# Tuning a nanobody against an Endozoicomonas cupin protein

The starting design is a 122-residue nanobody, modelled with its CDR3 loop lying against a cupin domain-containing protein from Endozoicomonas. The target sequence may represent just one domain of that protein.

Target: MDITLLKESHTNDINQVIEYPQNGSPLVSVFRVELAAGESSGWHMHNVPVIAYIQSGSFELQVQHEMSNHFQSGDSMFEPVGVPINVTNKGNEPGVAIVVKVGSTEQTATVYLS

Starting nanobody: QVQLVESGGGSAQPGGSLRLSCAVSGSIYNLLAMGWFRQAPGKQRELVARILASDGGTNYADSVKGRFTISRDNGWNTVYLQSNSLKPEDSAVYYCNVRSLVRPGFGEENYWGQGTQVTVSS

Predicted structure:
Amino acid sequence: MDITLLKESHTNDINQVIEYPQNGSPLVSVFRVELAAGESSGWHMHNVPVIAYIQSGSFELQVQHEMSNHFQSGDSMFEPVGVPINVTNKGNEPGVAIVVKVGSTEQTATVYLS
Amino acid sequence: QVQLVESGGGSAQPGGSLRLSCAVSGSIYNLLAMGWFRQAPGKQRELVARILASDGGTNYADSVKGRFTISRDNGWNTVYLQSNSLKPEDSAVYYCNVRSLVRPGFGEENYWGQGTQVTVSS
Repeated sequence: MDITLLKESHTNDINQVIEYPQNGSPLVSVFRVELAAGESSGWHMHNVPVIAYIQSGSFELQVQHEMSNHFQSGDSMFEPVGVPINVTNKGNEPGVAIVVKVGSTEQTATVYLS
Repeated sequence: QVQLVESGGGSAQPGGSLRLSCAVSGSIYNLLAMGWFRQAPGKQRELVARILASDGGTNYADSVKGRFTISRDNGWNTVYLQSNSLKPEDSAVYYCNVRSLVRPGFGEENYWGQGTQVTVSS
């Protein structure tokens, strides 16, 4: 058995303090997200903590139309909360992320903006 | 607008059965899951049973495993909860839930019914 700690923080990738949902019952969801080469998620906003693991591909995270961070296969993301984000596959092949949303029964986890 | 209407609730004796139904109407963009939640007085709403649109996989709260069964019709217009071997602790308002995407992308919706009361006498 070989165990490696990939990422650990009290803050997400834009230095917001990570806060677990306080209202309602826990409702945790796991998504497999595939973006074609050059495809973007579109602008959206999370209301709950979201963790992504990049299974394959090269992804750019744009935050508030201003700044960007880059992630590749094997990277983990602690995604921003309460601000607009957009994720683009910058690679030449389909990219895959496993996305975990740490939500509750009382919140819409993700709102599409554009 | 998506509407969910629960039926089939009522009173039962311990060990009895009830079959809950949820009629789902309106346009659902991209169905992710259907399920049943319940809420007893003074408690938070909890998941009872869920069925995934992707592969029909089911998930149950430990407290109802082996006693309750979730199912649906072929068109996903009705979701059912067959509730057998009822216990007083199963007394609650039962809510139908539909989870969908709002449009292509990561936007989500949770739709809830008005609830149906299940009361199991002690």

Residues are numbered sequentially along each chain, with no antibody numbering scheme. In CDR3, Phe106 packs against the target's Val33, Ser41 and His44, while Glu108 forms a salt bridge with its Lys101 and pairs backbones with its Thr110. From the same loop, Arg99 hydrogen bonds to target Ser29 and Arg103 rests on target Tyr112. In the framework, Phe37 meets target Thr105, and the backbone of Arg45 bonds to target Ser25.

Every structure and outcome here is a computed prediction, untested by experiment. Each candidate makes one substitution in the baseline, the best design up to that point.

## 1. T58K

Is the T58K candidate predicted to hold onto the target as well as before? Yes, about as well. Position 58 in CDR2 has no lasting contact with the target as either threonine or lysine, so the added positive charge apparently finds no partner. The baseline keeps Thr58.

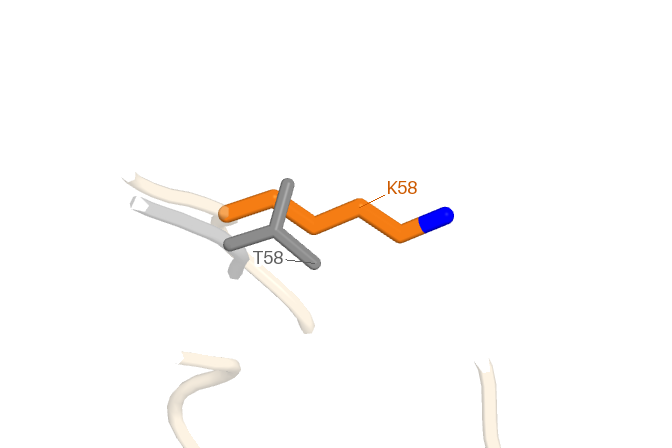
T58K, with the old side chain in gray and the new one in orange; target residues, blue in these close-ups, are too distant to be drawn. Each close-up shows one of several predicted models, with close polar atoms joined by dashes; the text goes by what most predictions agree on, which may be fewer bonds.

## 2. L52A

Consider the L52A candidate: does predicted binding drop? No, it climbs. Neither leucine nor alanine at this CDR2 position touches the target steadily, but contacts shift elsewhere. The backbone of binder Phe106 gains a hydrogen bond to target Lys101, and binder Asn110 gains one to target Thr108, while Arg45 loses its bond to target Ser25. Trimming the side chain may let CDR3 settle differently. Ala52 joins the baseline.

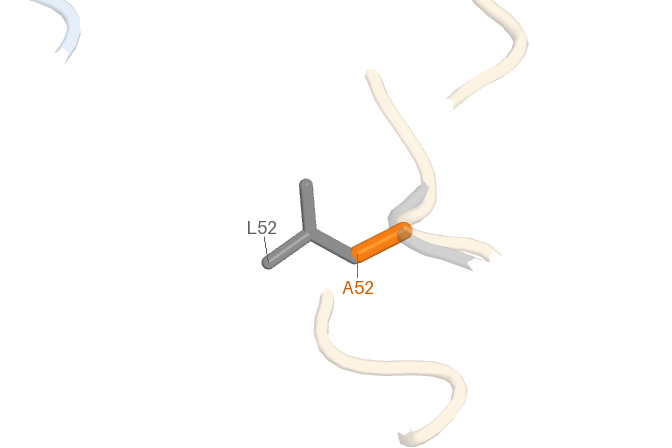
L52A, with the old binder laid onto the new pose and no target residue close enough to draw.

## 3. G107W

Does G107W improve predicted recognition of the target? No, recognition worsens sharply. Gly107 in CDR3 just brushes the target's Thr110, Val111 and Tyr112, and with tryptophan there the nanobody has no reliable placement. The large ring system probably cannot fit where the loop runs so close to the target. Glycine stays.

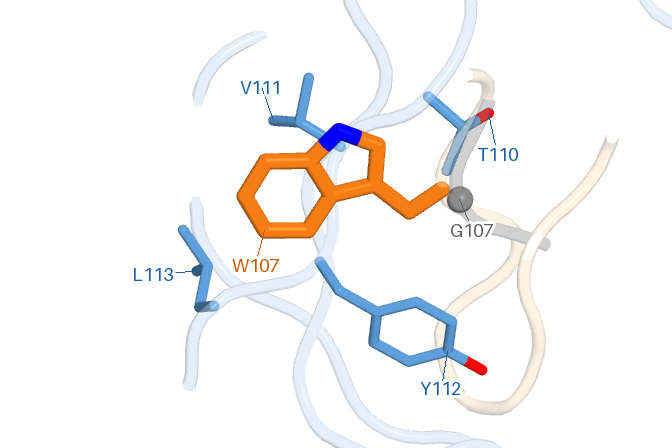
G107W laid onto the earlier design's pose, beside target Thr110, Val111, Tyr112 and Leu113.

## 4. G107D

Does the G107D candidate hold on as well as the baseline in the model? No, far less well. Glycine's light touch on target residues 110 to 112 gives way to an uncertain pose. Aspartate is much smaller than tryptophan, which suggests that even a modest side chain is unwelcome, and burying its charge could add to the cost.

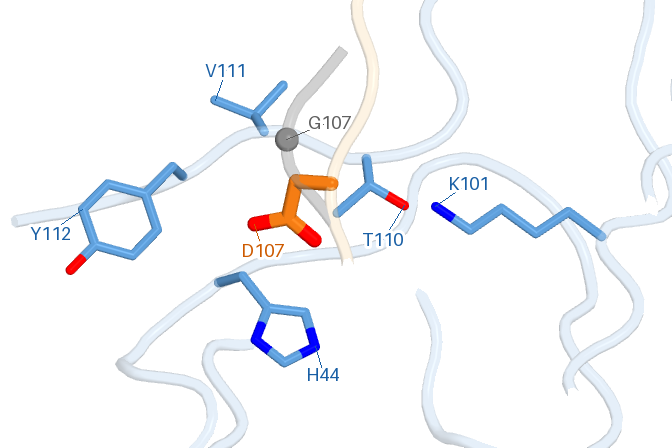
G107D with target His44, Lys101, Thr110, Val111 and Tyr112.

## 5. E108F

Now take E108F: does computed binding drop? Yes, steeply. Glu108 in CDR3 forms a salt bridge with target Lys101 and a backbone hydrogen bond with target Thr110, whereas the candidate finds no convincing pose. Phenylalanine cannot replace the negative charge, and its bulk may also disturb the backbone pairing. Glu108 is retained.

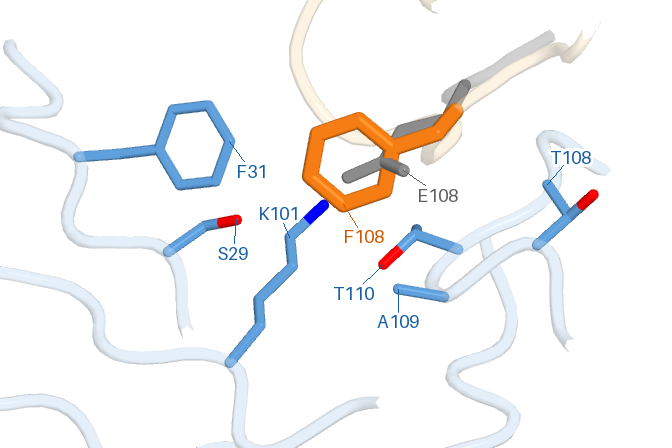
E108F laid onto the earlier design's pose, with target residues including Phe31, Lys101 and Thr110.

## 6. R99W

Is R99W expected to improve recognition? No, recognition becomes much worse. In this baseline, Arg99 of CDR3 packs against target Leu27. Tryptophan might seem a good partner for a leucine, yet it leaves the complex without a dependable pose. A rigid ring probably cannot follow the path of arginine's slender, flexible chain, and the baseline is unchanged.

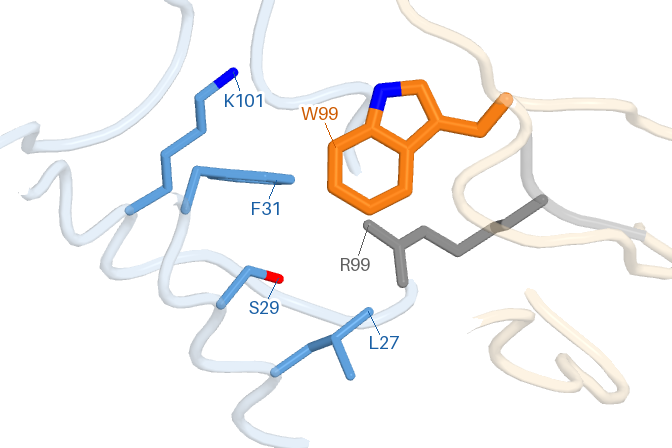
R99W with target Leu27, Ser29, Phe31 and Lys101.

## 7. L32P

With L32P, is the nanobody predicted to keep its hold? No, it holds on far less well. Leu32 in CDR1 makes a hydrophobic contact with target Phe31, and with proline the pose becomes uncertain. Proline both shortens the side chain's reach and constrains the backbone, so either effect could be responsible. Leucine remains.

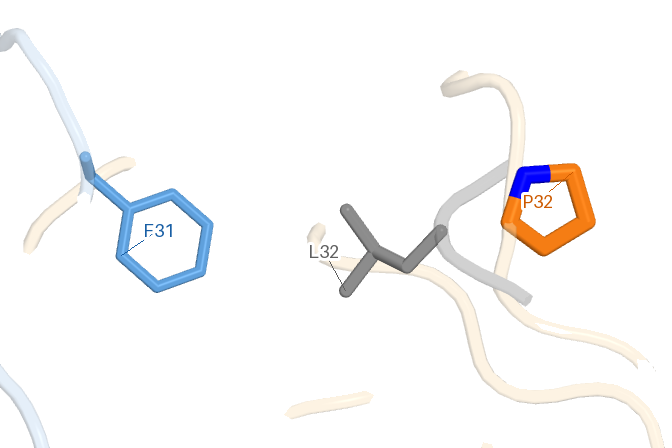
L32P laid onto the earlier design's pose, next to target Phe31.

## 8. G107V

Weigh up G107V: does modelled binding drop? Yes, by a wide margin. Where glycine grazes target Thr110, Val111 and Tyr112, valine yields no trustworthy pose. Since valine is uncharged and hydrophobic, charge cannot be the whole problem at position 107. Limited room, or a need for glycine's backbone freedom, would fit the results better.

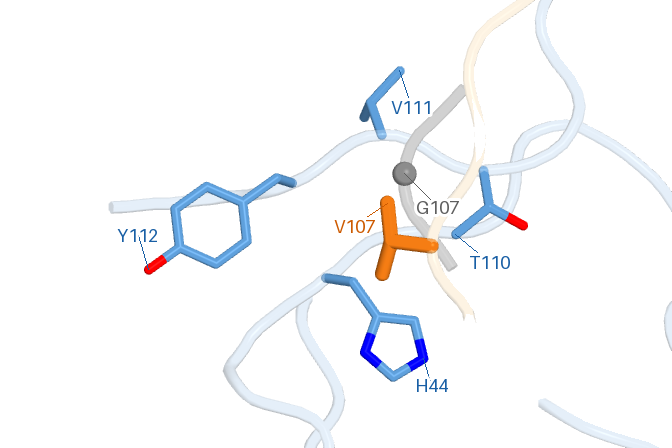
G107V with target His44, Thr110, Val111 and Tyr112.

## 9. G57R

Does G57R bring better predicted recognition? No, recognition worsens. This CDR2 position makes no persistent target contact with either residue, so the contacts do not explain the decline. Glycine may help the loop turn, though that is conjecture. The baseline keeps Gly57.

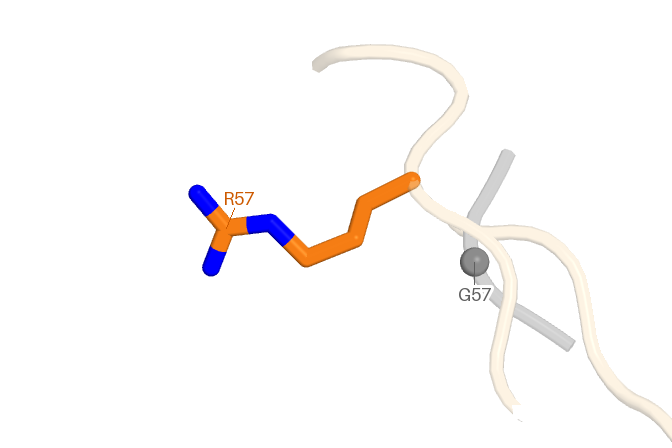
G57R, with no target residue near enough to be drawn.

## 10. G107N

Is the G107N candidate expected to hold on as well as the baseline? No, it does much worse. The glancing contact with target residues 110 to 112 is again replaced by an unreliable pose. Asparagine is neutral, can form hydrogen bonds and often substitutes for glycine in turns, so its failure points toward a shortage of space.

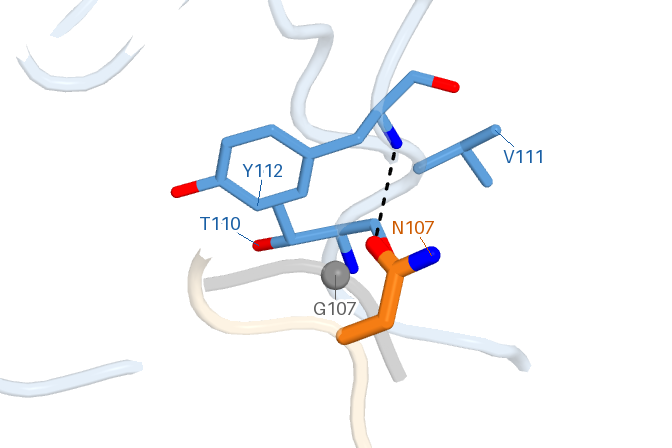
G107N with target Thr110, Val111 and Tyr112.

## 11. G107S

How about G107S: does predicted binding drop? Yes, though less than with the larger residues. Serine hydrogen bonds to the backbone of target Thr110 and Tyr112, which glycine only skims. However, binder Glu108 loses its backbone bond with target Thr110, and binder Asn110 loses its bond to target Thr108. Even a small side chain seems to displace its neighbours, so Gly107 stays.

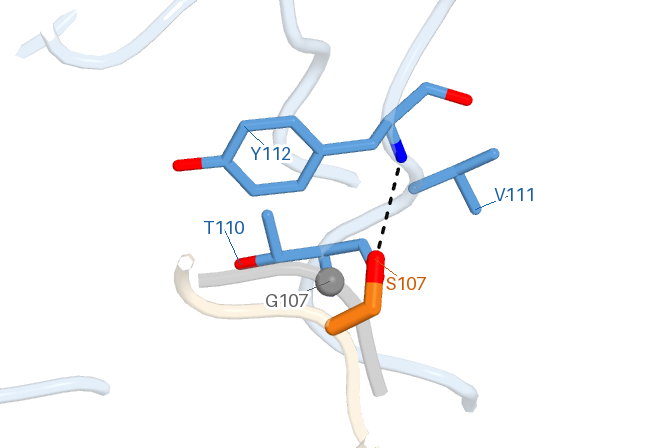
G107S with target Thr110, Val111 and Tyr112.

## 12. L32A

Does L32A improve recognition in the model? No, recognition falls sharply. Leucine packs on target Phe31, while the alanine candidate cannot be placed with confidence. Alanine lacks proline's backbone constraint, so the simplest explanation for both results is the loss of leucine's hydrophobic bulk. Leu32 is kept.

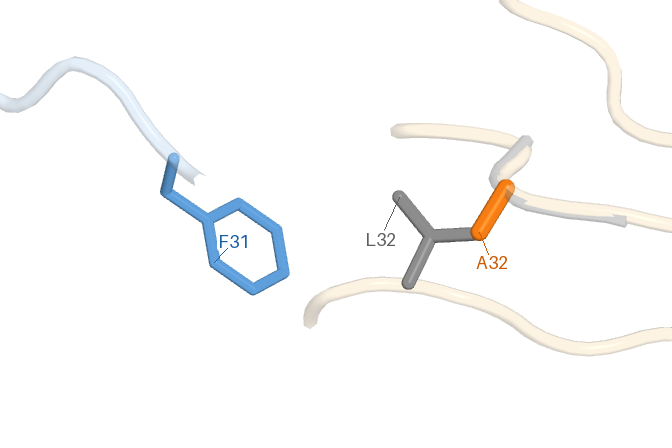
L32A laid onto the earlier design's pose, next to target Phe31.

## 13. F106P

Is the F106P candidate predicted to hold on as before? No, its hold is far weaker. In the baseline, Phe106 of CDR3 packs against target Val33 and Val99, and its backbone hydrogen bonds to target Lys101 and Tyr112. With proline, no credible pose emerges. The substitution removes the aromatic ring and the backbone NH while stiffening the loop, and any of these could matter. Phe106 remains.

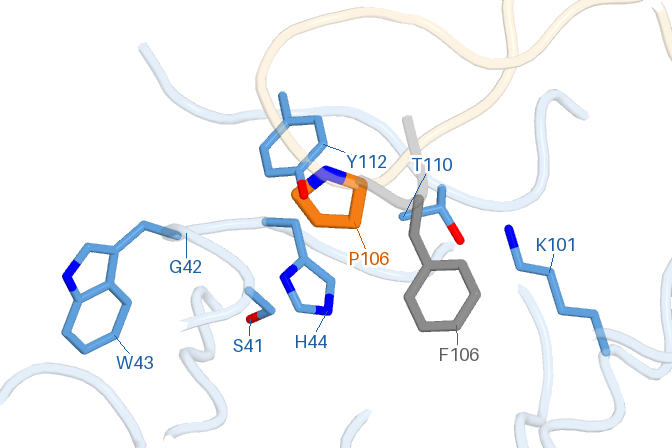
F106P laid onto the earlier design's pose, with target residues including Ser41, His44, Lys101 and Tyr112.

## 14. A33G

Turn to A33G: does computed binding drop? No, it rises. Position 33 in CDR1 has no steady target contact before or after, but Pro104 in CDR3 now packs on target Tyr112. The effect is presumably indirect, perhaps from extra room or flexibility beside Leu32. Gly33 joins Ala52 in the baseline.

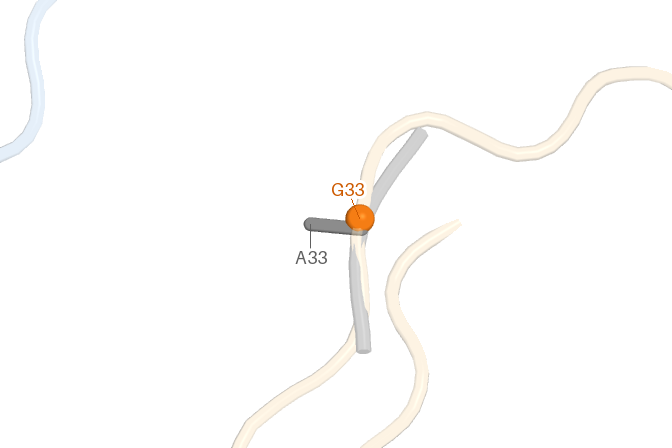
A33G, with no target residue close enough to be shown.

## 15. R99W

On the baseline that now carries Gly33, does R99W improve predicted recognition? No, recognition is again much worse. Here Arg99 both packs on target Leu27 and hydrogen bonds to target Ser29, and tryptophan leaves the pose unresolved. The same result in both backgrounds suggests that this site suits a long, flexible side chain with a polar tip. Arginine stays.

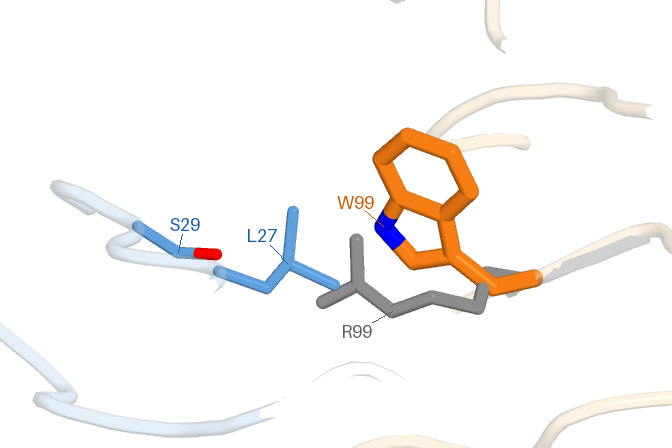
R99W laid onto the earlier design's pose, with target Leu27 and Ser29.

## 16. P104E

Does the P104E candidate hold on as well as the baseline in the model? Yes, and even better. Proline at this CDR3 position packs on target Tyr112, which glutamate only grazes. Nearby, binder Phe106 trades its backbone bond to target Lys101 for a backbone pairing with target Ser41. Glutamate forms no salt bridge with the target, so the benefit may come from releasing proline's constraint on the loop. Glu104 is carried forward.

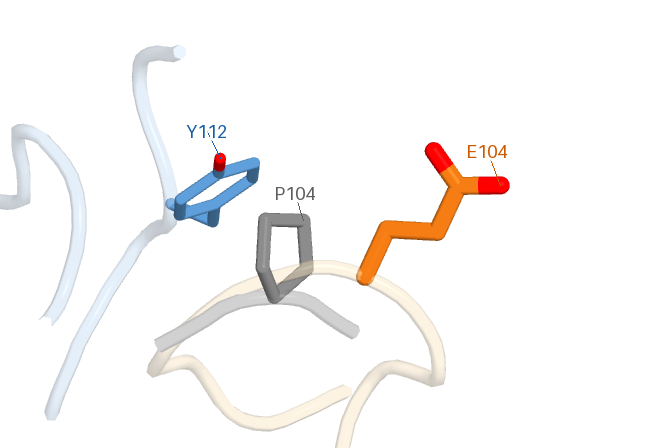
P104E beside target Tyr112.

## 17. G107S

Judge G107S with Glu104 in place: does predicted binding drop? Yes, it drops. Serine again replaces glycine's faint contact with hydrogen bonds to the backbone of target Thr110 and Tyr112. Binder Phe106 pairs no longer with target Ser41 and stops packing on His44 and Thr110, instead meeting the target's Phe31 and Val99 and bonding to its Lys101. Serine's new bonds apparently do not repay this rearrangement, and the baseline stands.

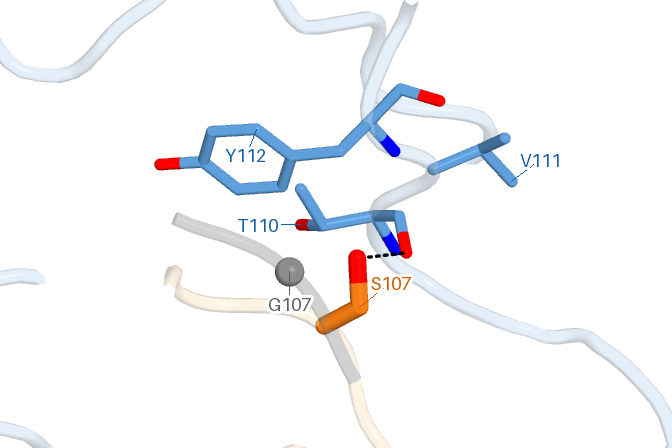
G107S with target Thr110, Val111 and Tyr112.

## 18. G107I

Is G107I predicted to improve recognition? No, recognition worsens greatly. Isoleucine packs against target His44, Thr110, Val111 and Tyr112, far more contact than glycine's brush with Thr110 and Tyr112. Yet binder Phe106 again gives up its backbone pairing with target Ser41 for a bond to Lys101. The added bulk seems to be accommodated only by shifting the loop, so glycine stays.

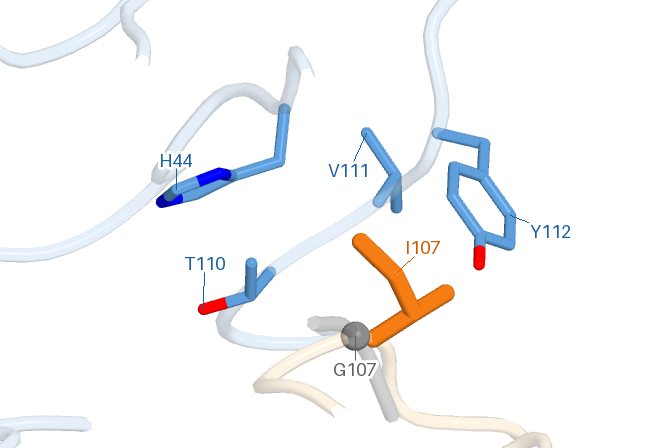
G107I with target His44, Thr110, Val111 and Tyr112.

## The resulting design

The best design carries L52A, A33G and P104E. It is predicted to bind far better than the starting nanobody, with a confidently modelled interface.

Final nanobody: QVQLVESGGGSAQPGGSLRLSCAVSGSIYNLLGMGWFRQAPGKQRELVARIAASDGGTNYADSVKGRFTISRDNGWNTVYLQSNSLKPEDSAVYYCNVRSLVREGFGEENYWGQGTQVTVSS

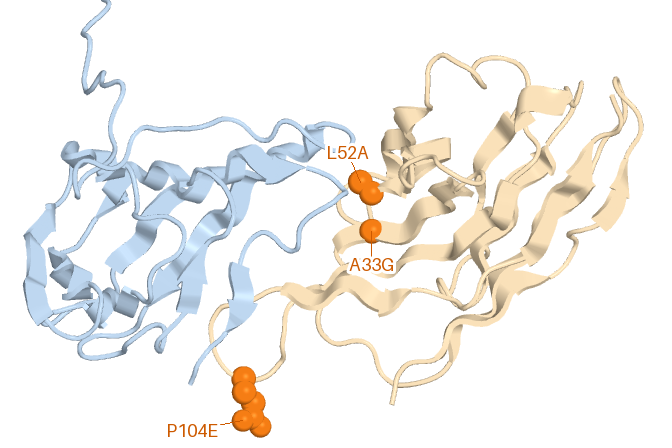
The whole final complex, with the target in pale blue, the binder in pale orange and the side chains that differ from the start as orange spheres.

## What this target wants from a binder

The predictions favor an interface centred on CDR3 positions 106 to 108. Aromatic Phe106 packs against the target's Val33, His44, His46, Lys101 and Thr110 and pairs backbones with its Ser41. Position 107 favors glycine over every replacement tried. Acidic Glu108 complements target Lys101 while its backbone bonds to target Thr110.

Alongside this core, the models favor a sizeable hydrophobic residue, Leu32, against target Phe31, and the long, flexible Arg99 against target Leu27. Other contacts were never varied, so their preferences are unknown: binder Leu101 on target Phe31, Arg50 on target Leu27, Leu47 on target Ser25, Phe37 on target Thr105, and Asn110 bonding to target Thr108.

The predicted gains come from positions with little or no direct contact in the final design: small residues at 33 and 52, and glutamate in place of proline at 104, which probably help the contacting loops settle. The predictions argue against any side chain at 107, even one that adds contacts, as well as proline at 106, proline or alanine at 32, arginine at 57, and aromatic replacements for Arg99 or Glu108.